The target was an RNA polymerase sigma factor of the sigma-70 family from the Terrabacteria group, possibly a single domain of it.

Target sequence: MGVRLPAFQTLVDAHWRDVARLAHALAGPVDGDDVAQQAWTQALAAYPSLRSSTNLRGWLLTITHRCAMDVHRGRARRAVPHDDPAALTSGPAAPAADATLPDGPLWSSVAALPPRQREAVVLKYVADLDHPTIAAALGTSPAMSRRLVSDALATLRKDLP

Starting minibinder sequence: MIEKLLKIFEEYDPEDLYRGNIRGLELLVEIFFSPEQLEELAEEVKEEYSNFTPEQKEYVRNSFRGLIDLEE

Modelled complex:
């Protein structure tokens, strides 16, 4: 019946930087904190129902991606209510500077990619996910995930010095 | 091939290459090198590893982890 899961705070302590980095990479500096908080809220709600503790990092980052896409689909700025965010993320404070992507030529070129290619590159190189996990997050196949990254690499090759 | 990698170190800011789990150098080498070239580059990196700066060592450890093991 019950799966032996670590305490949720253990998950927060281990992965808060990864969640923050992905949230900011996908949603930008204005929405990134709200997306990260939303991701932790959804993860906390879903955690007791998890049936496996393998790849908890991938699970968290998939939720984070979904939250980022929900914000973009709404096309509206939303201040996510912080009812008790300290209780959900009471690990180390998430420093905003560590969470943002650099603005040098590489990551500026990534930001300019077509949306699906950009998502695939961010999931692979910022979130460090494998293609099956990226495919699940994008609602596609691992073969298509590989294709999106390959197309992105070709585009970036043309754009970089 | 090591010369092309060293050029990347010169042309791209350190913040672009690696910060936390962000894998900028891994992305760059996959942009500029074929899979076959990456295998050859990995051997050259292993040979030259002791000569890299501590910062360069960190970049390389994270970028070639699937090709070779390098000490931290």
């Amino acid at each position: 019946m019950g799966v032996r899961l670590p305490a949720f705070q253990t998950l927060v302590d281990a992965h808060w930087r990864d969640v923050a980095r992905l949230a900011h990479a996908l949603a930008g500096p204005v929405d990134g904190d709200d997306v990260a908080q939303q991701a932790w809220t959804q993860a906390l709600a879903a955690y007791p129902s998890l049936r496996s503790s393998t790849n908890l990092r991938g699970w968290l980052l998939t939720i984070t991606h979904r939250c980022a896409m929900d914000v973009h689909r709404g096309r509206a700025r939303r201040a996510v209510p912080h009812d008790d965010p300290a209780a959900l993320t009471s690990g180390p404070a998430a420093p905003a500077a560590d969470a943002t992507l650099p603005d040098g030529p590489l990551w500026s070129s990534v930001a300019a990619l077509p949306p699906r290619q950009r998502e695939a590159v961010v999931l692979k190189y910022v979130a460090d996910l494998d293609h099956p996990t990226i495919a699940a997050a994008l609602g596609t196949s691992p073969a298509m995930s590989r294709r999106l990254v390959s197309d992105a690499l070709a585009t970036l090759r043309k754009d970089l010095p | 091939m090591i010369e092309k990698l060293l050029k990347i170190f010169e042309e791209y800011d350190p913040e672009d290459l690696y910060r936390g789990n962000i894998r900028g150098l891994e992305l760059l080498v996959e942009i500029f090198f074929s899979p076959e070239q990456l295998e050859e580059l990995a051997e050259e990196v292993k040979e030259e590893y002791s000569n890299f700066t501590p910062e360069q060592k960190e970049y390389v450890r994270n970028s070639f982890r699937g090709l070779i093991d390098l000490e931290e």

All structures and effects on binding described here were computational predictions, not measurements.

The first mutant changed A to K at binder position 42, a site in helix 3 with no stable target contact. The swap was predicted to be harmless but no help, and the parent sequence was retained. The lysine also found no partner, consistent with a position outside the interface.

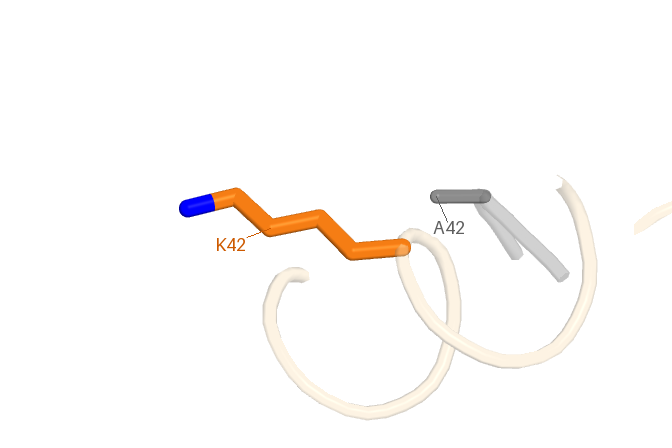
The A to K swap at position 42, with no target residue near enough to draw; close-ups show old side chains in gray, new ones in orange and target residues in blue. Dashes in these pictures mark polar contacts in a single prediction; the text goes by what most predictions agree on, which may be fewer bonds.

E was changed to R at position 30 in helix 2, where the glutamate had packed against target Y125 and hydrogen-bonded to it. This was predicted to weaken binding. The arginine lay against target Y125 and L153 and made a backbone hydrogen bond with R157, but the bond to Y125 disappeared, as did several bonds from binder D16 and R19. Losing a hydrogen-bond acceptor beside the tyrosine may have been the cost.

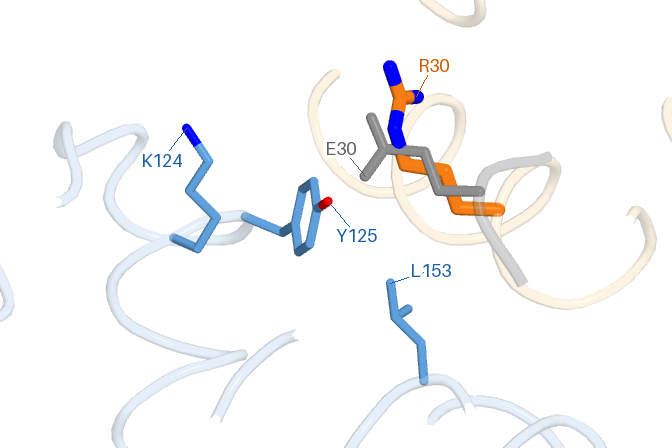
E to R at position 30, with target K124, Y125 and L153.

Two swaps were combined: Y to T at loop position 12 and F to L at position 32 in helix 2. The tyrosine had rested on target P105 and L106, while the phenylalanine had grazed R157, L160 and P161. The mutant was expected to be a much weaker binder and could not be placed reliably on the target. Removing both rings probably reduced hydrophobic coverage, although their contributions could not be separated.

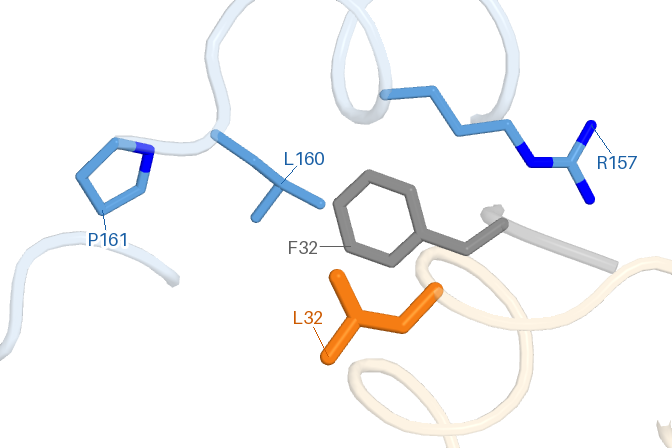
F to L at position 32, with target R157, L160 and P161.

The next mutant carried Y to P at loop position 18 and L to A at position 25 in helix 2. Neither original residue had consistently touched the target. Together the swaps were predicted to strengthen binding, and both entered the parent sequence. The new residues made no steady contacts either, but binder Y12 gained packing against target L160 and P161. The benefit may have been indirect, for example through proline restricting the loop's shape.

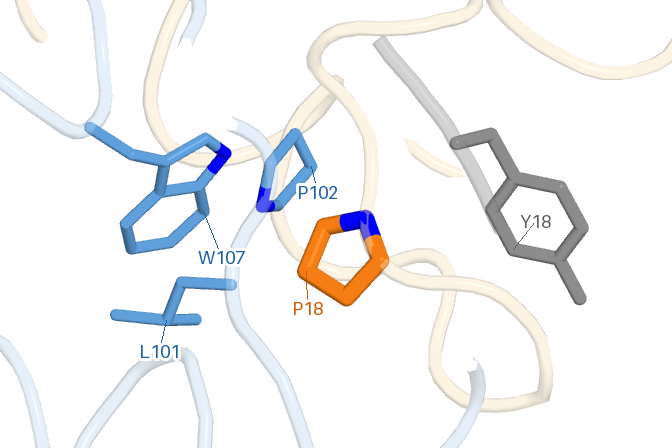
Y to P at position 18, with the old binder overlaid on the new pose and target L101, P102 and W107 drawn.

Three swaps followed: E to K at position 11 in helix 1, E to H at position 30, and S to A at position 63 in helix 4. Binder E11 had brushed target P161, E30 had bonded to Y125 and packed against Y125 and L153, and S63 had lacked a stable contact. The combination was expected to enhance affinity and became the parent sequence. Binder K11 hydrogen-bonded to the backbone of target P161, H30 preserved the glutamate's interactions, and A63 made none. The lysine's bond was a plausible contributor, but no swap was tested alone.

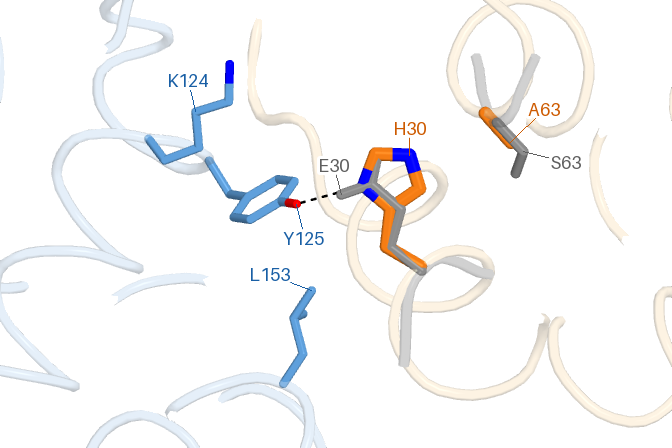
E to H at position 30 and S to A at position 63, with target K124, Y125 and L153.

Another mutant combined D to E at loop position 16, N to R at loop position 21, and E to F at position 26 in helix 2. Binder D16 had lightly touched target P102, N21 had skimmed target D18, R21 and Y125, and E26 had packed against Y125. A large reduction in affinity was predicted. The binder shifted, and although its F26 still met Y125, E16 made only glancing contacts and the new arginine had no steady partner. Binder R23 lost its packing on target Y125 and D128 and sat near the like-charged target R21, which may explain part of the loss.

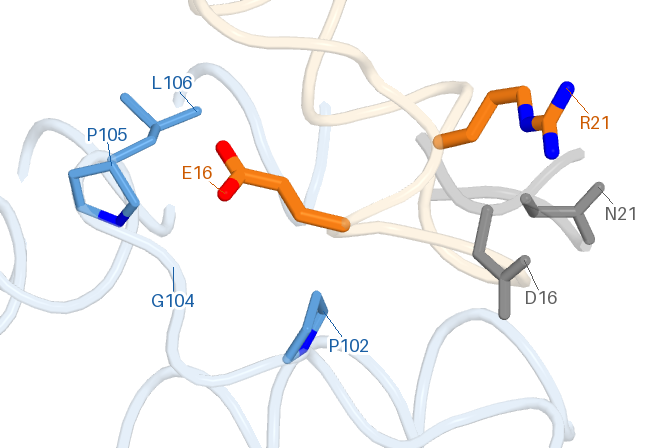
D to E at position 16 and N to R at position 21, with the old binder overlaid on the new pose and target P102, G104, P105 and L106 drawn.

Helix 2 then received I to V at position 22, L to I at position 28, and H to L at position 30. The isoleucine had contacted target R21, L101 and W107, the leucine L106, and the histidine Y125 and L153. These swaps were predicted to be very harmful. Binder V22 touched target W107 and V126, I28 stayed on L106, and L30 touched Y125 without a hydrogen bond. That missing bond and altered packing were both possible causes.

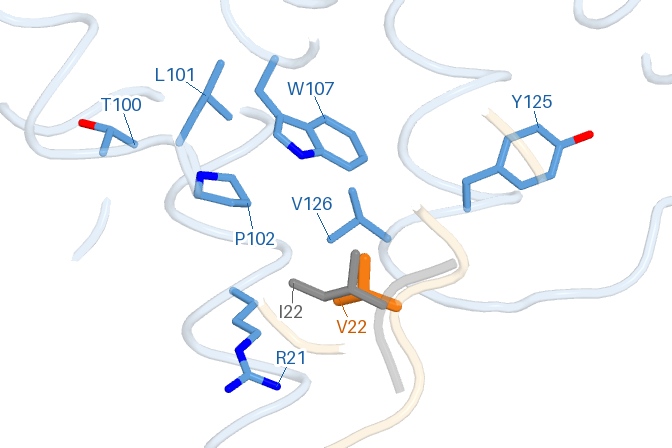
I to V at position 22, with target R21, L101, W107, Y125 and V126 among the residues drawn.

L to V at position 27 was paired with L to A at position 28, both in helix 2. Binder L27 had been nestled among target L106, W107, V121 and Y125, and L28 had lain against L106. Binding was predicted to weaken sharply, and no dependable complex emerged. The shorter side chains probably could not fill this hydrophobic patch.

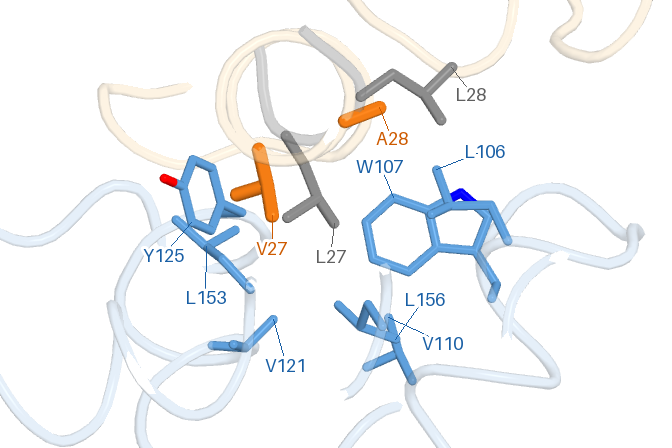
L to V at position 27 and L to A at position 28, overlaid on the earlier pose, with target L106, W107, V121 and Y125 among the residues drawn.

A single swap changed I to Y at position 31 in helix 2, where the isoleucine had packed against target L156, R157 and L160. This mutant was expected to be a far weaker binder. Its placement was uncertain, but a bulky ring with a polar tip may have fitted poorly where a compact aliphatic group had sat.

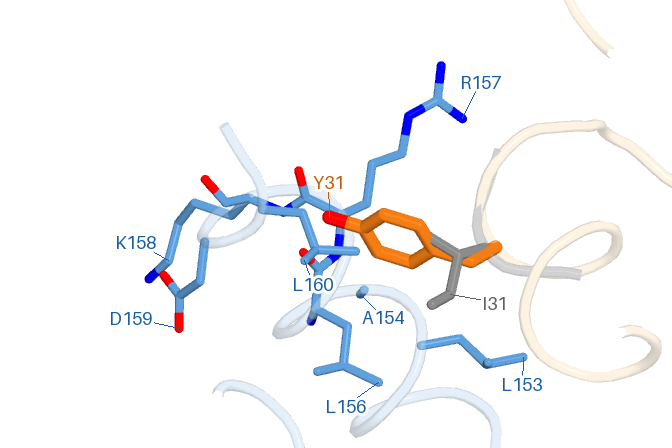
I to Y at position 31, overlaid on the earlier pose, with target L153, L156, R157 and L160 among the residues drawn.

H to L at position 30 was next made alone, replacing the histidine that had bonded to target Y125 and packed against Y125 and L153. It was predicted to reduce affinity greatly. The leucine kept both packing partners but could not form the hydrogen bond, and binder L27 lost contact with target W107. This swap could therefore have accounted for the loss in the earlier triple mutant containing it. Together with the arginine result, it suggested that position 30 needed to bond to Y125, as glutamate and histidine both had.

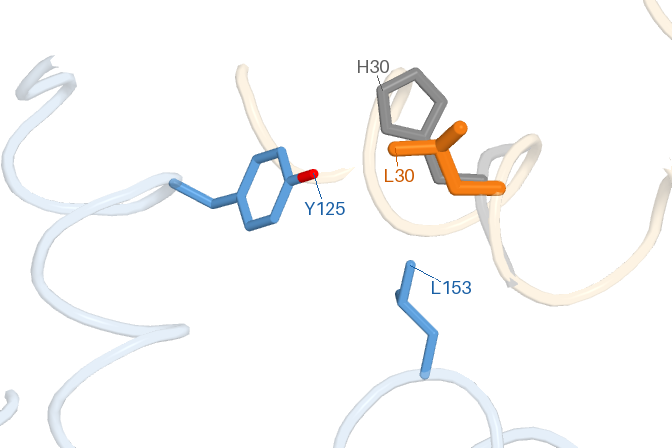
H to L at position 30, with target Y125 and L153.

One mutant combined R to E at loop position 19 with R to D at position 23 and G to Y at position 24 in helix 2. Binder R19 had grazed target R17 and R21, and G24 had grazed L106 and W107. Binder R23 had packed against target Y125 and D128, with a backbone hydrogen bond to the former and a salt bridge to the latter. The set was predicted to weaken binding severely. In a shifted pose, E19 had no stable partner, D23 paired with target R21, and Y24 lay on L101, P102 and V126. These new contacts apparently did not make up for the lost D128 bridge and binder L27's separation from W107 and V121.

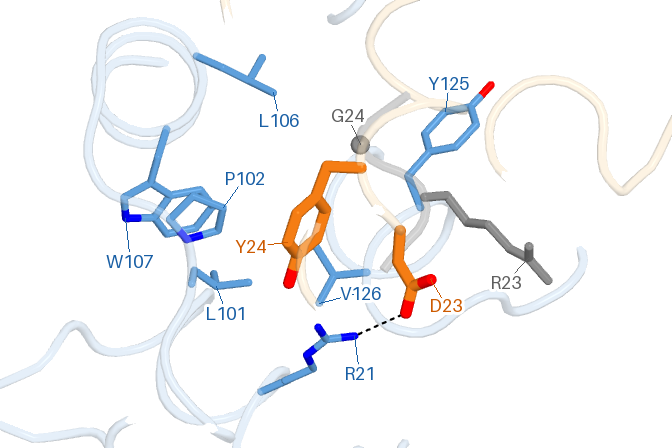
G to Y at position 24 and R to D at position 23, with target R21, L101, P102, W107 and V126 among the residues drawn.

I was changed to R at position 31, again replacing the side chain that had rested on target L156, R157 and L160. The swap was predicted to be highly harmful, and the binder had no well-defined position. A positive charge was probably unsuited to a site between leucines and beside another arginine.

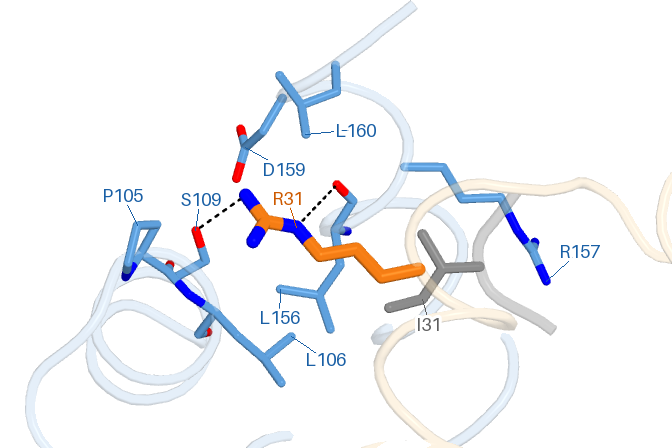
I to R at position 31, with target L106, L156, R157 and L160 among the residues drawn.

Y to F at position 12 was combined with I to Q at position 31. The tyrosine had packed against target P105, L160 and P161 and bonded to the P161 backbone, while the isoleucine had contacted L156, R157 and L160. Much weaker binding was expected, with no reliable arrangement of the complex. Either losing the tyrosine hydroxyl or placing a polar amide among leucines could have been responsible.

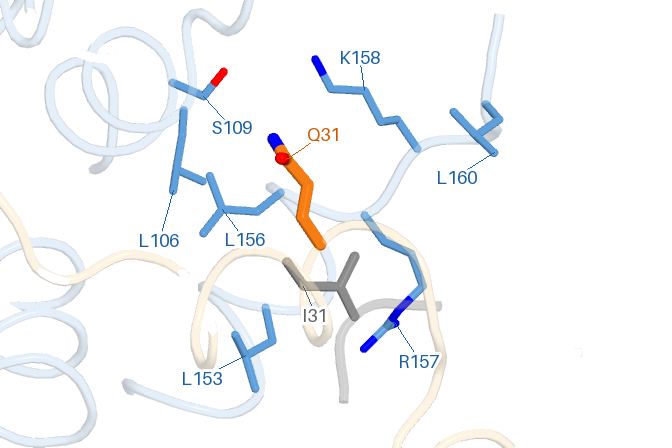
I to Q at position 31, with target L153, L156, R157 and L160 among the residues drawn.

R was changed to G at loop position 19, where the arginine had only brushed target R17 and R21. This was predicted to strengthen binding, and the glycine joined the parent sequence. Its backbone hydrogen-bonded to target R21, while binder D16 gained packing on G104 and L106 and a bond to the L106 backbone. Removing a positive charge near target arginines, and giving the loop more freedom, may have let it settle closer.

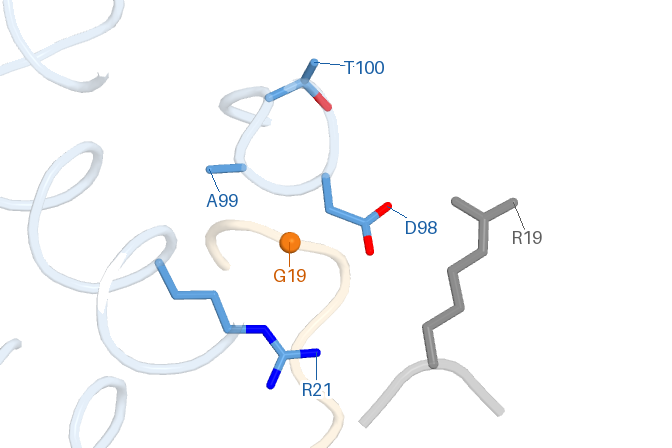
R to G at position 19, with the old binder overlaid on the new pose and target R21, D98, A99 and T100 drawn.

The following mutant changed L to F at position 27, where the leucine had contacted target L106, V121 and Y125. It was expected to be a weaker binder. The ring kept those partners and also reached target V110, L153 and L156, while binder N21 lost its bond to the V126 backbone. The contacts did not clearly explain the result, though the larger ring may have crowded the site.

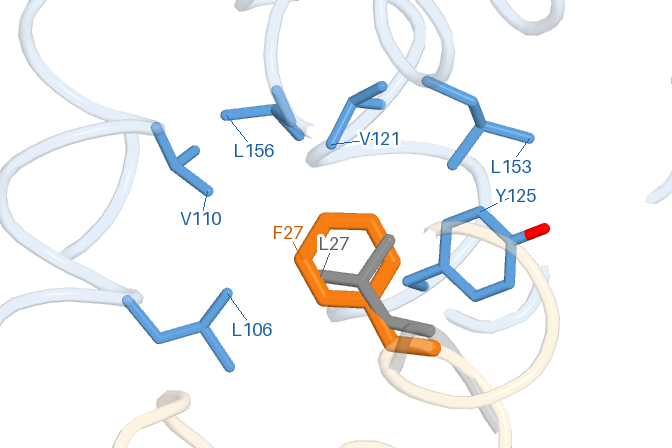
L to F at position 27, with target L106, V110, V121, Y125, L153 and L156.

Y was changed to I at position 12, removing the side chain that had lain on target P105 and L160 at a position bonded to the P161 backbone. A steep fall in affinity was predicted. The isoleucine made no stable contact, and binder K11 and D16 lost hydrogen bonds to the target backbone at P161, G104 and W107. The tyrosine thus seemed to hold the surrounding binder segment in place.

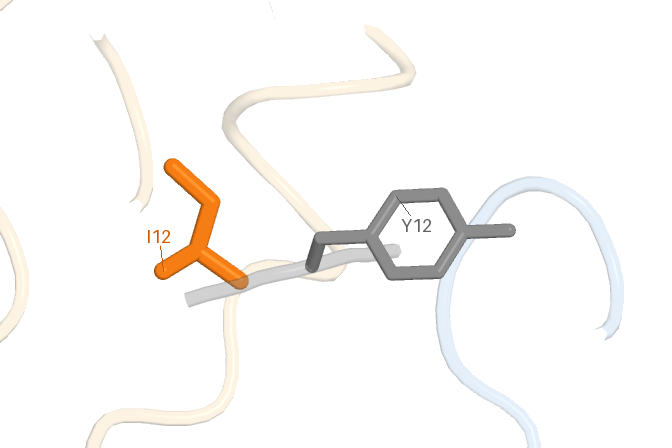
Y to I at position 12, with the old binder overlaid on the new pose and no target residue near enough to draw.

Two loop swaps were made together, P to Y at position 18 and R to H at position 65. In the parent sequence, the proline had by now come to pack against target A25, L101 and W107, and the arginine formed a salt bridge with D128. The pair was predicted to be strongly harmful. The binder moved, its Y18 found no steady partner, H65 scarcely reached D128, and D16 lost bonds to the target G104 and L106 backbone. A changed loop shape and the missing salt bridge may both have contributed.

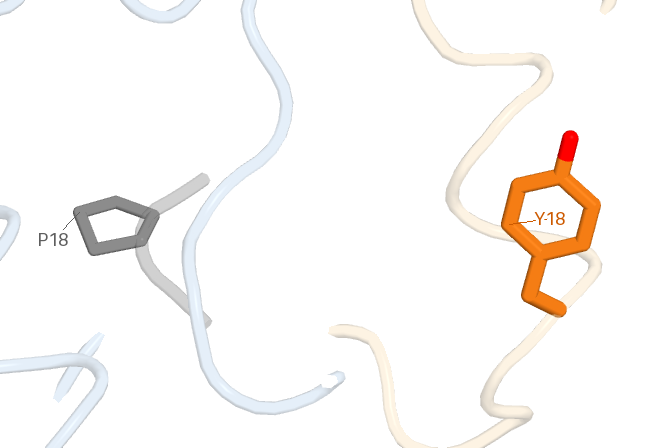
P to Y at position 18, with the old binder overlaid on the new pose and no target residue near enough to draw.

F to R at position 32 was paired with R to Y at position 65. The phenylalanine had packed against target L160, and the arginine had bridged to D128. This mutant was expected to be a far weaker binder and could not be positioned with confidence. It put a charge beside a leucine and removed one beside an aspartate, and either change could have mattered.

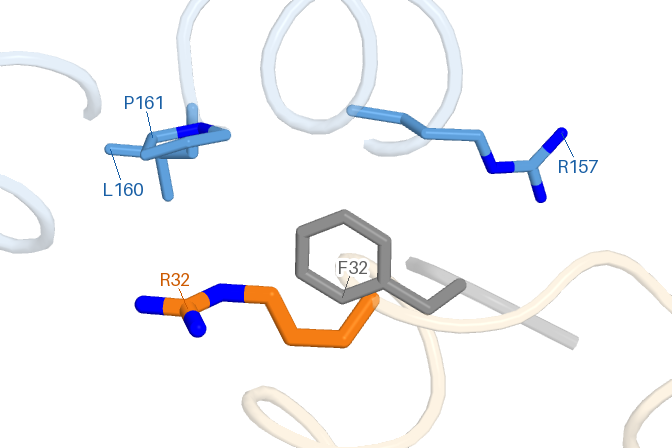
F to R at position 32, with target R157, L160 and P161.

The best design carried E to K at position 11, Y to P at 18, R to G at 19, L to A at 25, E to H at 30 and S to A at 63. It had a confidently modelled interface and was expected to be a much stronger binder than the starting design.

Final sequence: MIEKLLKIFEKYDPEDLPGGNIRGAELLVHIFFSPEQLEELAEEVKEEYSNFTPEQKEYVRNAFRGLIDLEE

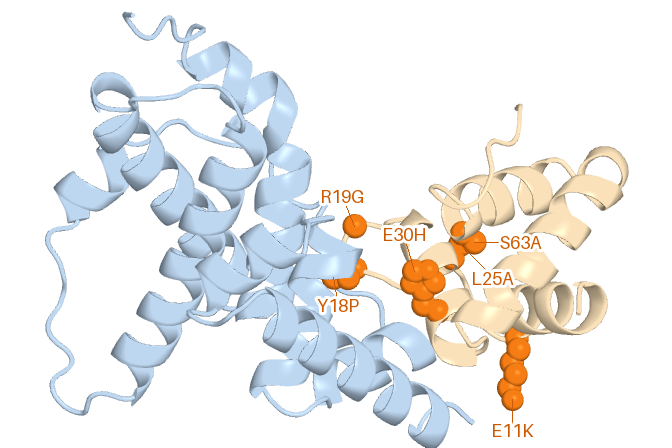
The final complex, with the target in pale blue, the binder in pale orange and side chains differing from the start as orange spheres.

Overall, the predictions favored closely fitted hydrophobic side chains on binder helix 2. Leucine at position 27 covered target L106, V121 and Y125, and isoleucine at 31 covered L156, R157 and L160, with binder L28 and F32 alongside. Position 30 favored histidine or glutamate bonded to target Y125. In the preceding loop, the predictions favored tyrosine at 12 against target P105, L160 and P161, and glycine at 19 beside target R21. The best design also used D16 to bond to the target backbone at G104, L106 and W107, P18 to pack against L101 and W107, and arginines at 23 and 65 to pair with D128, although none of these was changed alone.

The predictions disfavored phenylalanine at 27, tyrosine or arginine at 31, leucine or arginine at 30, and isoleucine at 12. Combinations that shortened the leucines at 27 and 28 or removed a salt bridge to target D128 were also predicted to weaken binding. Additional contacts did not by themselves improve predicted affinity.